Interviewer: The target is the twin-arginine translocation signal domain-containing protein from Rhodobacterales: MTEKRACATTPAMSRRNFLSALPASGVALALPAAAMSDQPDPVVPVYREWLDARRTWRELADLPGNGNWQDPRSLAAEAREEVAQEAMLALKPTSLEGVGALAALAWFYVSPASNDEADHAEAHDCRAIMAIWCACTGKDGYPET

The starting minibinder is: MPLEVIAPITFAYLKALQEQKERIVVLKRIMERNGATEEQEKQYEELVEEFEELKKEYKEFKEEVKKELQ

Folding the sequences together gives this model.
């Protein structure tokens, strides 16, 4: 029975708190109302599946006989990755962890257009995404993809 | 160029760049771990050339969009 959720009684406050969790607004990431959503963040498990699919693909890439990456297991991992990333793009985060997951997806698509690690440190789009990731997760370094 | 196709084309470029970069990184790691064969060296060079061509095409696309918005 999910219709009696506490979040359902204050929808305008939940939306406002969600938006204030984004580091681009300059608001401190210690806004507890956004982090205190009583609903599981739908983005987080999809992000974990996306990471697992990508890890699986990378592991299969090194197998003997799979130099062209056409092993059925590789193709299946690619399909899992595609489904997960489309789901992430369709979902709305409700927590800092979920926002961090979308920052990692943004990093995934933005960072290859930069040439190397020096460009990542100088490019404003890469710097902004890294800042969001670090603020949301507390982790140093590049977003996990 | 109609505005409604700019976003899909941009995403297609970003996706193609990401996929090509991933292949380059993975192949490089394999070659370093196992010793590169002549075929792998050729494959690596082709992947890198295609990646640089994609980056150039994307840069030109962005400049064309910028001109149309002026």

Designer: All structures and outcomes here come from computation, not from experiment.

Interviewer: Suppose the binder gets Phe11Tyr+Gln18Tyr. Would that be an upgrade for binding?

Designer: No, a predicted downgrade, so the start remains the incumbent, the best design so far. In its first helix, Phe11 rests on target Tyr109, and Gln18 on target Phe108 and Pro112. The mutant has no reliable placement. An added hydroxyl at 11 or a bulky ring at 18 may fit this patch poorly.

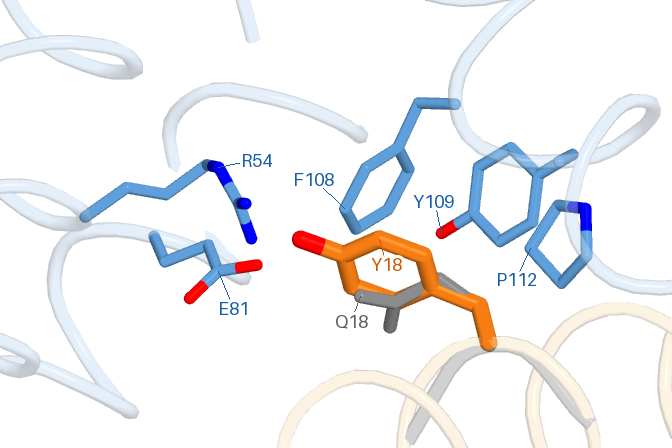
Gln18Tyr overlaid on the earlier pose near target Phe108, Tyr109 and Pro112, with the old side chain gray, the new one orange and target residues blue. Throughout, dashed lines are the polar contacts of just the one model drawn; the text goes by what most predictions agree on, which may be fewer bonds.

Interviewer: True or false: Val26Met strengthens binding.

Designer: False; predicted binding is essentially unchanged, and valine stays. In the first helix, it lies against target Trp57 and Trp69. Methionine, in a shifted pose, keeps Trp57 but exchanges Trp69 for target Arg58 and Ala61, apparently an even trade.

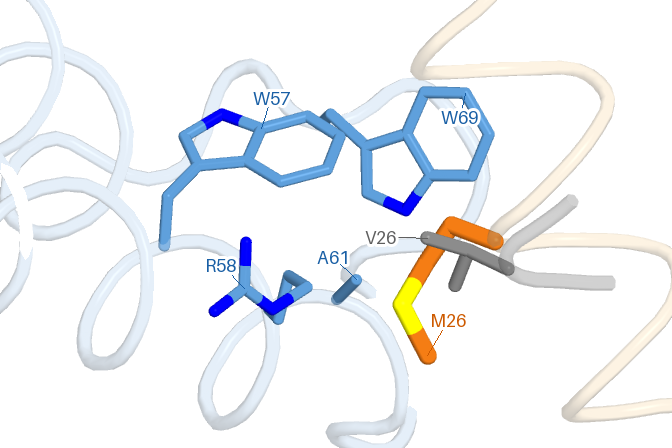
Val26Met with target Trp57, Arg58, Ala61 and Trp69.

Interviewer: Is the Lys15Arg+Ile30Glu mutant a better binder than the incumbent?

Designer: No, it is predicted to be poorer. Binder Lys15 forms a salt bridge with target Glu82, while Ile30 meets target Ala61 and Asp62. The mutant's position is uncertain. Arginine preserves the charge, so I suspect the glutamate beside acidic Asp62, though the effects aren't separated.

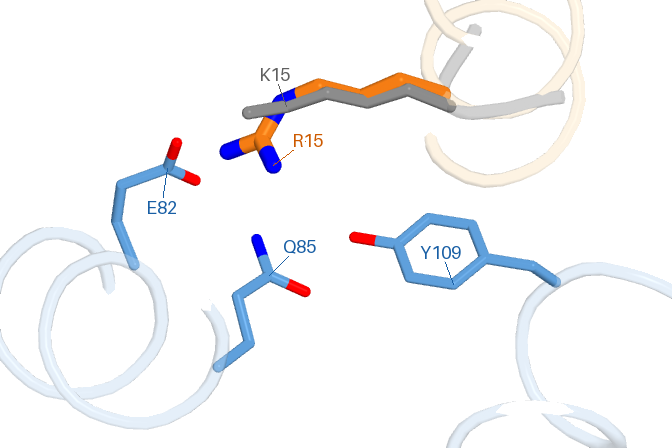
Lys15Arg overlaid on the earlier pose, with target Glu82, Gln85 and Tyr109.

Interviewer: Is Arg23Tyr an improvement or a regression?

Designer: A predicted improvement, and it becomes the incumbent. Arginine at this first-helix position touches target Trp69; tyrosine also reaches target Trp57 as the binder shifts. An aromatic ring probably suits these broad, hydrophobic tryptophans better than a flexible, charged chain.

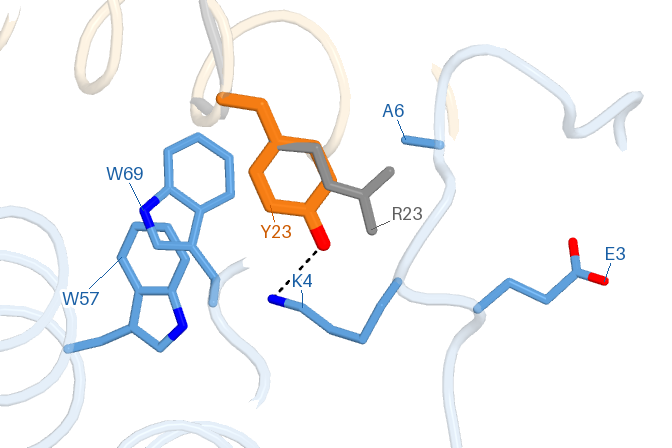
Arg23Tyr near target Trp57 and Trp69, with the old binder overlaid on the new pose.

Interviewer: Does Ala16Gln+Ile30Leu bind more tightly than the incumbent?

Designer: No, modelled binding is weaker. Binder position 16 has no stable contact either way. Leu30 only grazes target Asp62, where isoleucine sits against both it and Ala61. As the pose moves, Asp62 loses a hydrogen bond from binder Asn34 but gains a salt bridge from Arg29, and binder Gln18 reaches target Tyr109. Isoleucine's shape may fit better, although position 16 could contribute.

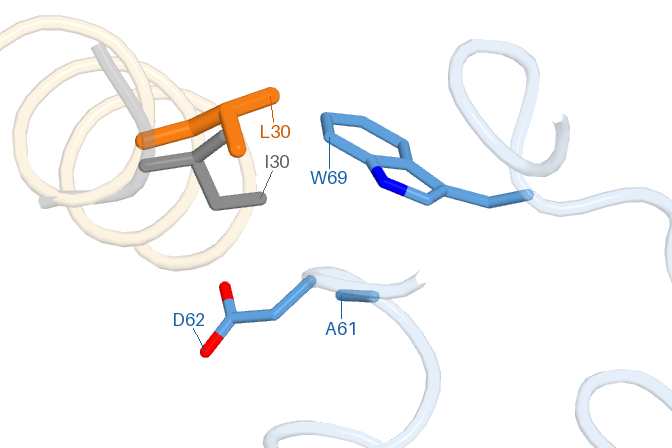
Ile30Leu with target Ala61, Asp62 and Trp69.

Interviewer: Would swapping in Ile30Pro+Tyr58Ala be an upgrade?

Designer: No, a large predicted downgrade, with no dependable pose. Proline removes isoleucine's side chain from beside target Ala61 and Asp62 and, lacking a backbone amide hydrogen, may distort the first helix. Tyr58, in the binder's second helix, only brushes target Ala113, but its ring could also support the fold.

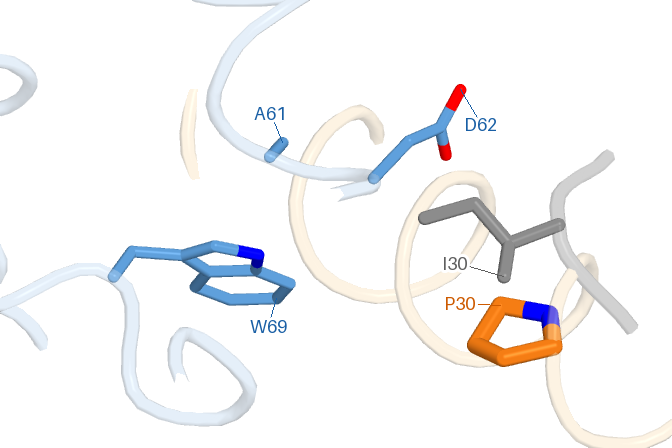
Ile30Pro with target Ala61, Asp62 and Trp69.

Interviewer: True or false: Pro8Glu+Tyr23Lys strengthens binding.

Designer: False; computed binding gets weaker. Binder position 8 makes no lasting contact before or after. In the shifted pose, Lys23 touches target Trp69 but loses Trp57, much like the earlier arginine. That fits a preference for a ring here, without clearing Pro8Glu of blame.

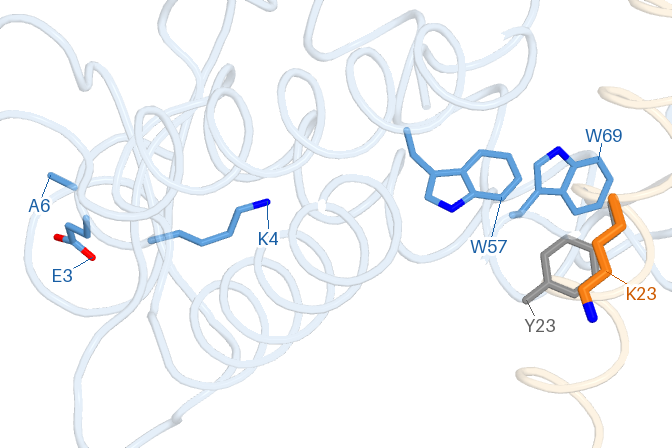
Tyr23Lys with target Trp57 and Trp69.

Interviewer: Is Leu27Phe+Glu46Tyr a better binder than the incumbent?

Designer: No, it is predicted to be far poorer. Binder Leu27 lightly touches target Trp69, and Glu46, in the second helix, has no steady partner. The larger rings might crowd the interface or disturb the helices, but the mutant can't be placed reliably enough to tell.

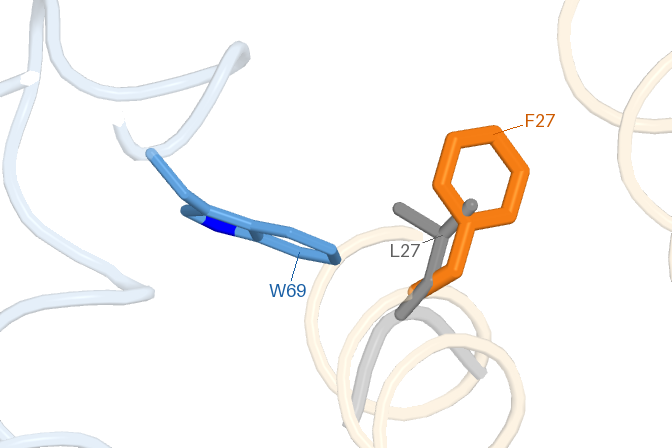
Leu27Phe beside target Trp69.

Interviewer: Is Pro8Gln+Glu46Val an improvement or a regression?

Designer: A predicted regression. The binder moves, but neither position holds the target before or after, so the contacts don't explain it.

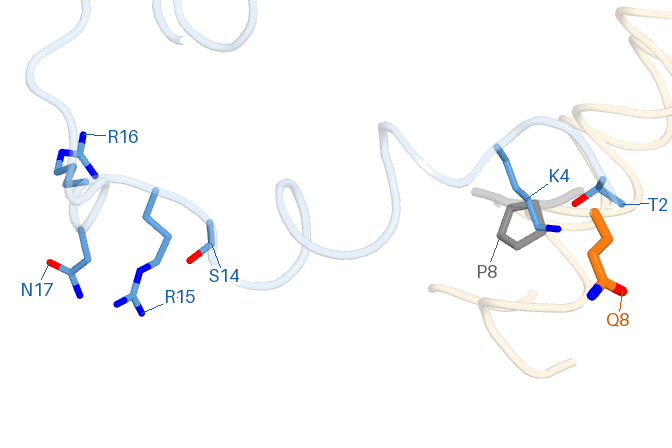
Pro8Gln with target Thr2, Lys4, Arg15 and Arg16.

Interviewer: Does Pro8His+Glu50Leu bind more tightly?

Designer: No, binding is expected to be weaker. These positions, one in each binder helix, lack stable target contacts in both versions. Again the pose changes, with no clear cause for the loss.

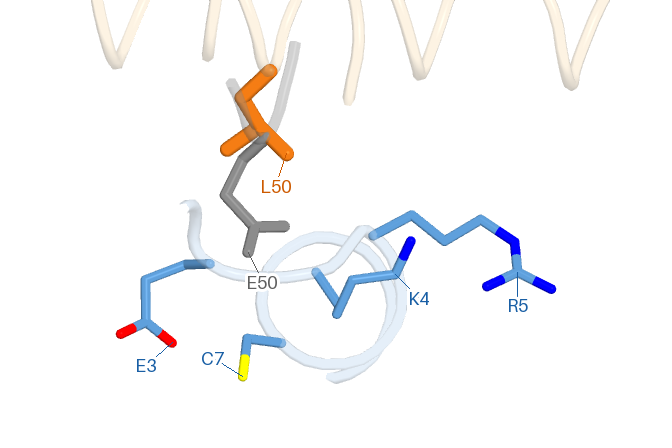
Glu50Leu with target Glu3, Lys4, Arg5 and Cys7.

Interviewer: Suppose the binder gets Gln18Tyr+Gln43Asn. Is that an upgrade?

Designer: No, a large predicted downgrade, leaving the Arg23Tyr design as incumbent. Binder Gln18 lies against target Phe108 and Pro112, while Gln43, in the second helix, skims the target loop at Gly67. Both mutants carrying Tyr18 lack a trustworthy pose, which casts suspicion on that ring without isolating it.

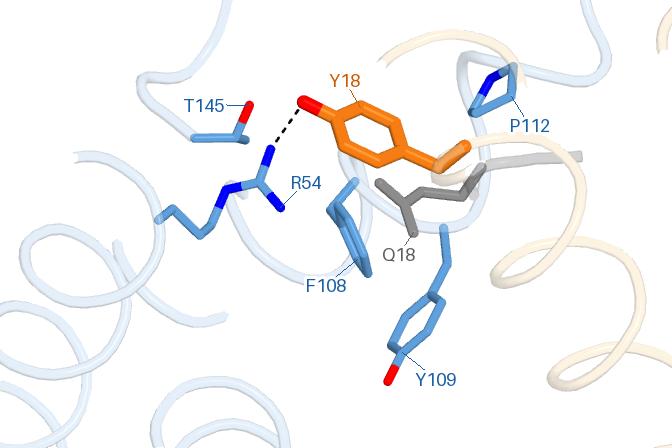
Gln18Tyr with target Arg54, Phe108, Tyr109 and Pro112.

Interviewer: True or false: Gln20Asp+Glu22Asp strengthens binding.

Designer: True, predicted binding improves, and both mutations carry forward. Binder position 20 has no steady contact. Asp22 keeps the salt bridge to target Arg54, despite lying near target Glu81. The pose adjusts: binder Gln18 trades target Pro112 for Tyr109, Val26 gains target Ala61, and Gln43 hydrogen-bonds to the target's Gly67 backbone. The shorter acid may let the helix seat better, but the credit belongs to the pair.

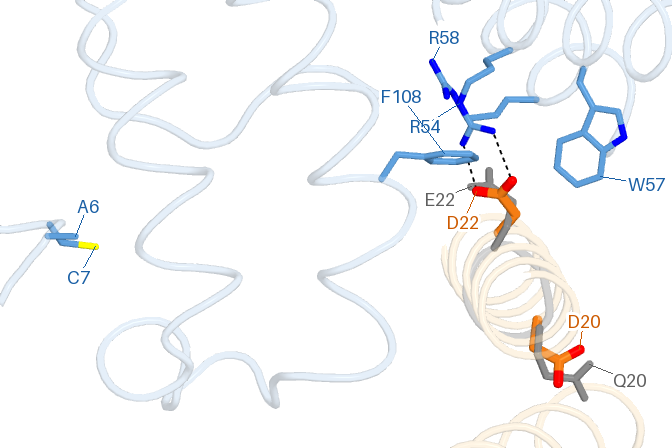
Gln20Asp+Glu22Asp with target Arg54, Trp57, Arg58 and Phe108.

Interviewer: Is the Gln18Arg mutant a better binder than this incumbent?

Designer: No, they're predicted to be on par, so it isn't kept. Glutamine touches target Phe108 and Tyr109. Arginine lies along target Phe108 and Pro112, hydrogen-bonding to Ser111 and the Phe108 backbone. However, it approaches the target's positive Arg54, and the shifted binder loses Gln43's bond to target Gly67. Gains and costs may cancel.

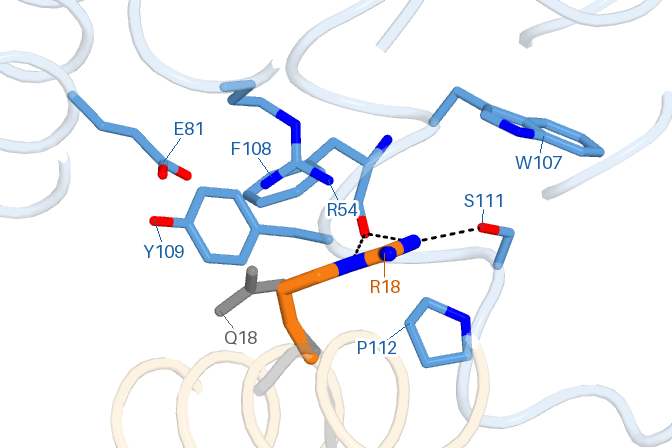
Gln18Arg with target Arg54, Phe108, Ser111 and Pro112.

Interviewer: Is Gln18Arg+Glu19Lys an improvement or a regression?

Designer: A predicted improvement, and the new incumbent. Binder Glu19 has no stable partner, whereas Lys19 forms a salt bridge with target Glu78. Arg18 makes the same hydrogen bonds and, in this pose, retains target Tyr109. Since Arg18 alone is neutral, the charge reversal at 19 appears to make the difference, at least alongside arginine.

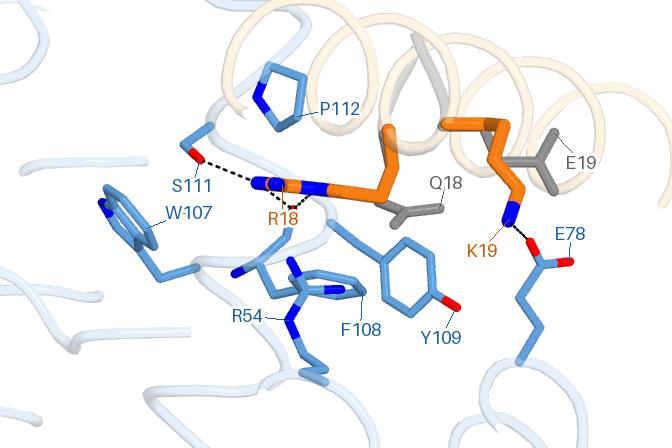
Gln18Arg+Glu19Lys with target Glu78, Phe108, Tyr109 and Ser111.

Interviewer: Does Asp20Gln+Arg29Glu bind more tightly?

Designer: Yes, modelled binding is tighter, and both are kept. Binder position 20 returns to glutamine, still without a steady contact. Binder Arg29 sits near target Arg58; glutamate gains no stable partner but plausibly relieves that repulsion. As the binder resettles, Val26 meets target Arg58 and Lys19 nestles against target Glu78. Either mutation could contribute.

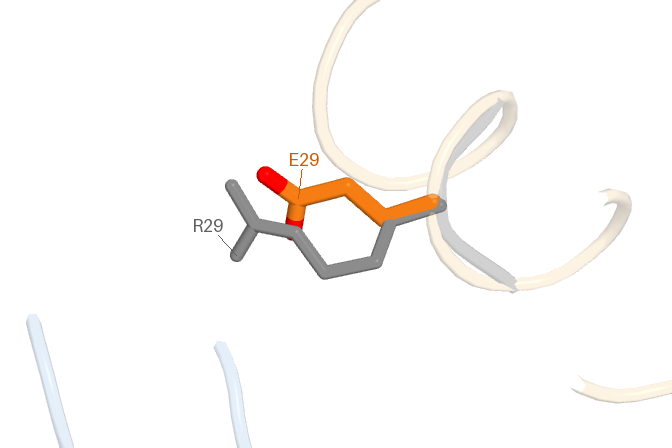
Arg29Glu, with the old binder overlaid on the new pose and no target residue near enough to draw.

Interviewer: Would swapping in Arg18Phe+Gln43Thr be an upgrade?

Designer: No, a large predicted downgrade. Phe18 touches target Phe108 and Tyr109 but loses Pro112 and cannot make arginine's hydrogen bonds. Thr43 loses the bond to target Gly67. In the altered pose, binder Lys19 loses its close fit against target Glu78, and Leu27 leaves target Trp69. Missing hydrogen bonds at both mutated sites probably matter.

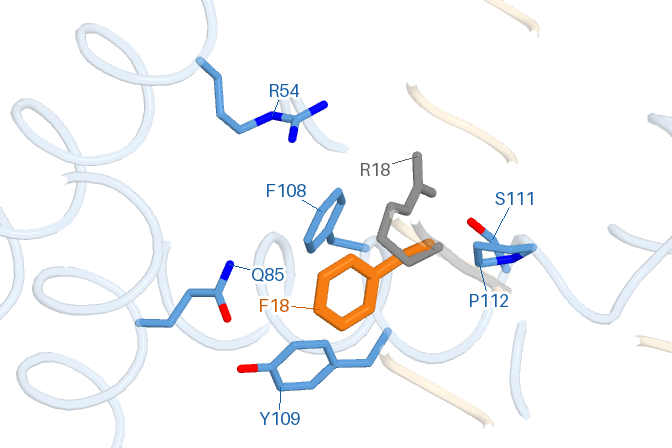
Arg18Phe with target Phe108, Tyr109, Ser111 and Pro112.

Interviewer: Which design comes out best overall?

Designer: The one carrying Gln18Arg+Glu19Lys+Glu22Asp+Arg23Tyr+Arg29Glu. It is predicted to bind far better than the start, with a confidently modelled interface. Its sequence is: MPLEVIAPITFAYLKALRKQKDYIVVLKEIMERNGATEEQEKQYEELVEEFEELKKEYKEFKEEVKKELQ

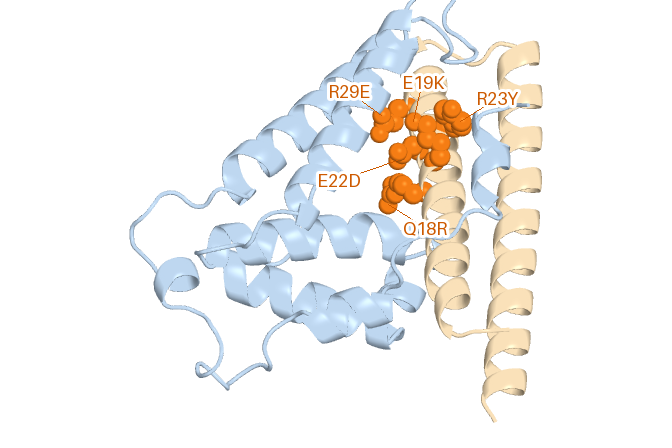
The final complex, with the target pale blue, the binder pale orange and side chains that differ from the start as orange spheres.

Interviewer: What does this target want from a binder?

Designer: The predictions favor hydrophobic cover for target Trp57 and Trp69: an aromatic Tyr23 and a nonpolar Val26, with binder Leu27 and Leu47 also against Trp69. Nearby, binder Ile30 fits target Ala61 and Asp62, while binder Arg33 and Asn34 give that acid polar partners.

Around target Phe108 to Asn115, they favor a flexible hydrogen-bond donor at binder position 18, supported by packing from binder Phe11, Leu17, Lys21, Phe51, Lys55 and Tyr58. The best design also puts a positive Lys19 by target Glu78, a short acidic Asp22 by target Arg54, and Gln43 within hydrogen-bonding reach of target Gly67.

In the binder, the predictions argue against rings at 18, positive charges at 23 or 29, replacing Ile30, enlarging Leu27 and shortening Gln43. Most of those warnings rest on paired mutations, and some mutants fare worse even when the changed residues make no steady contact.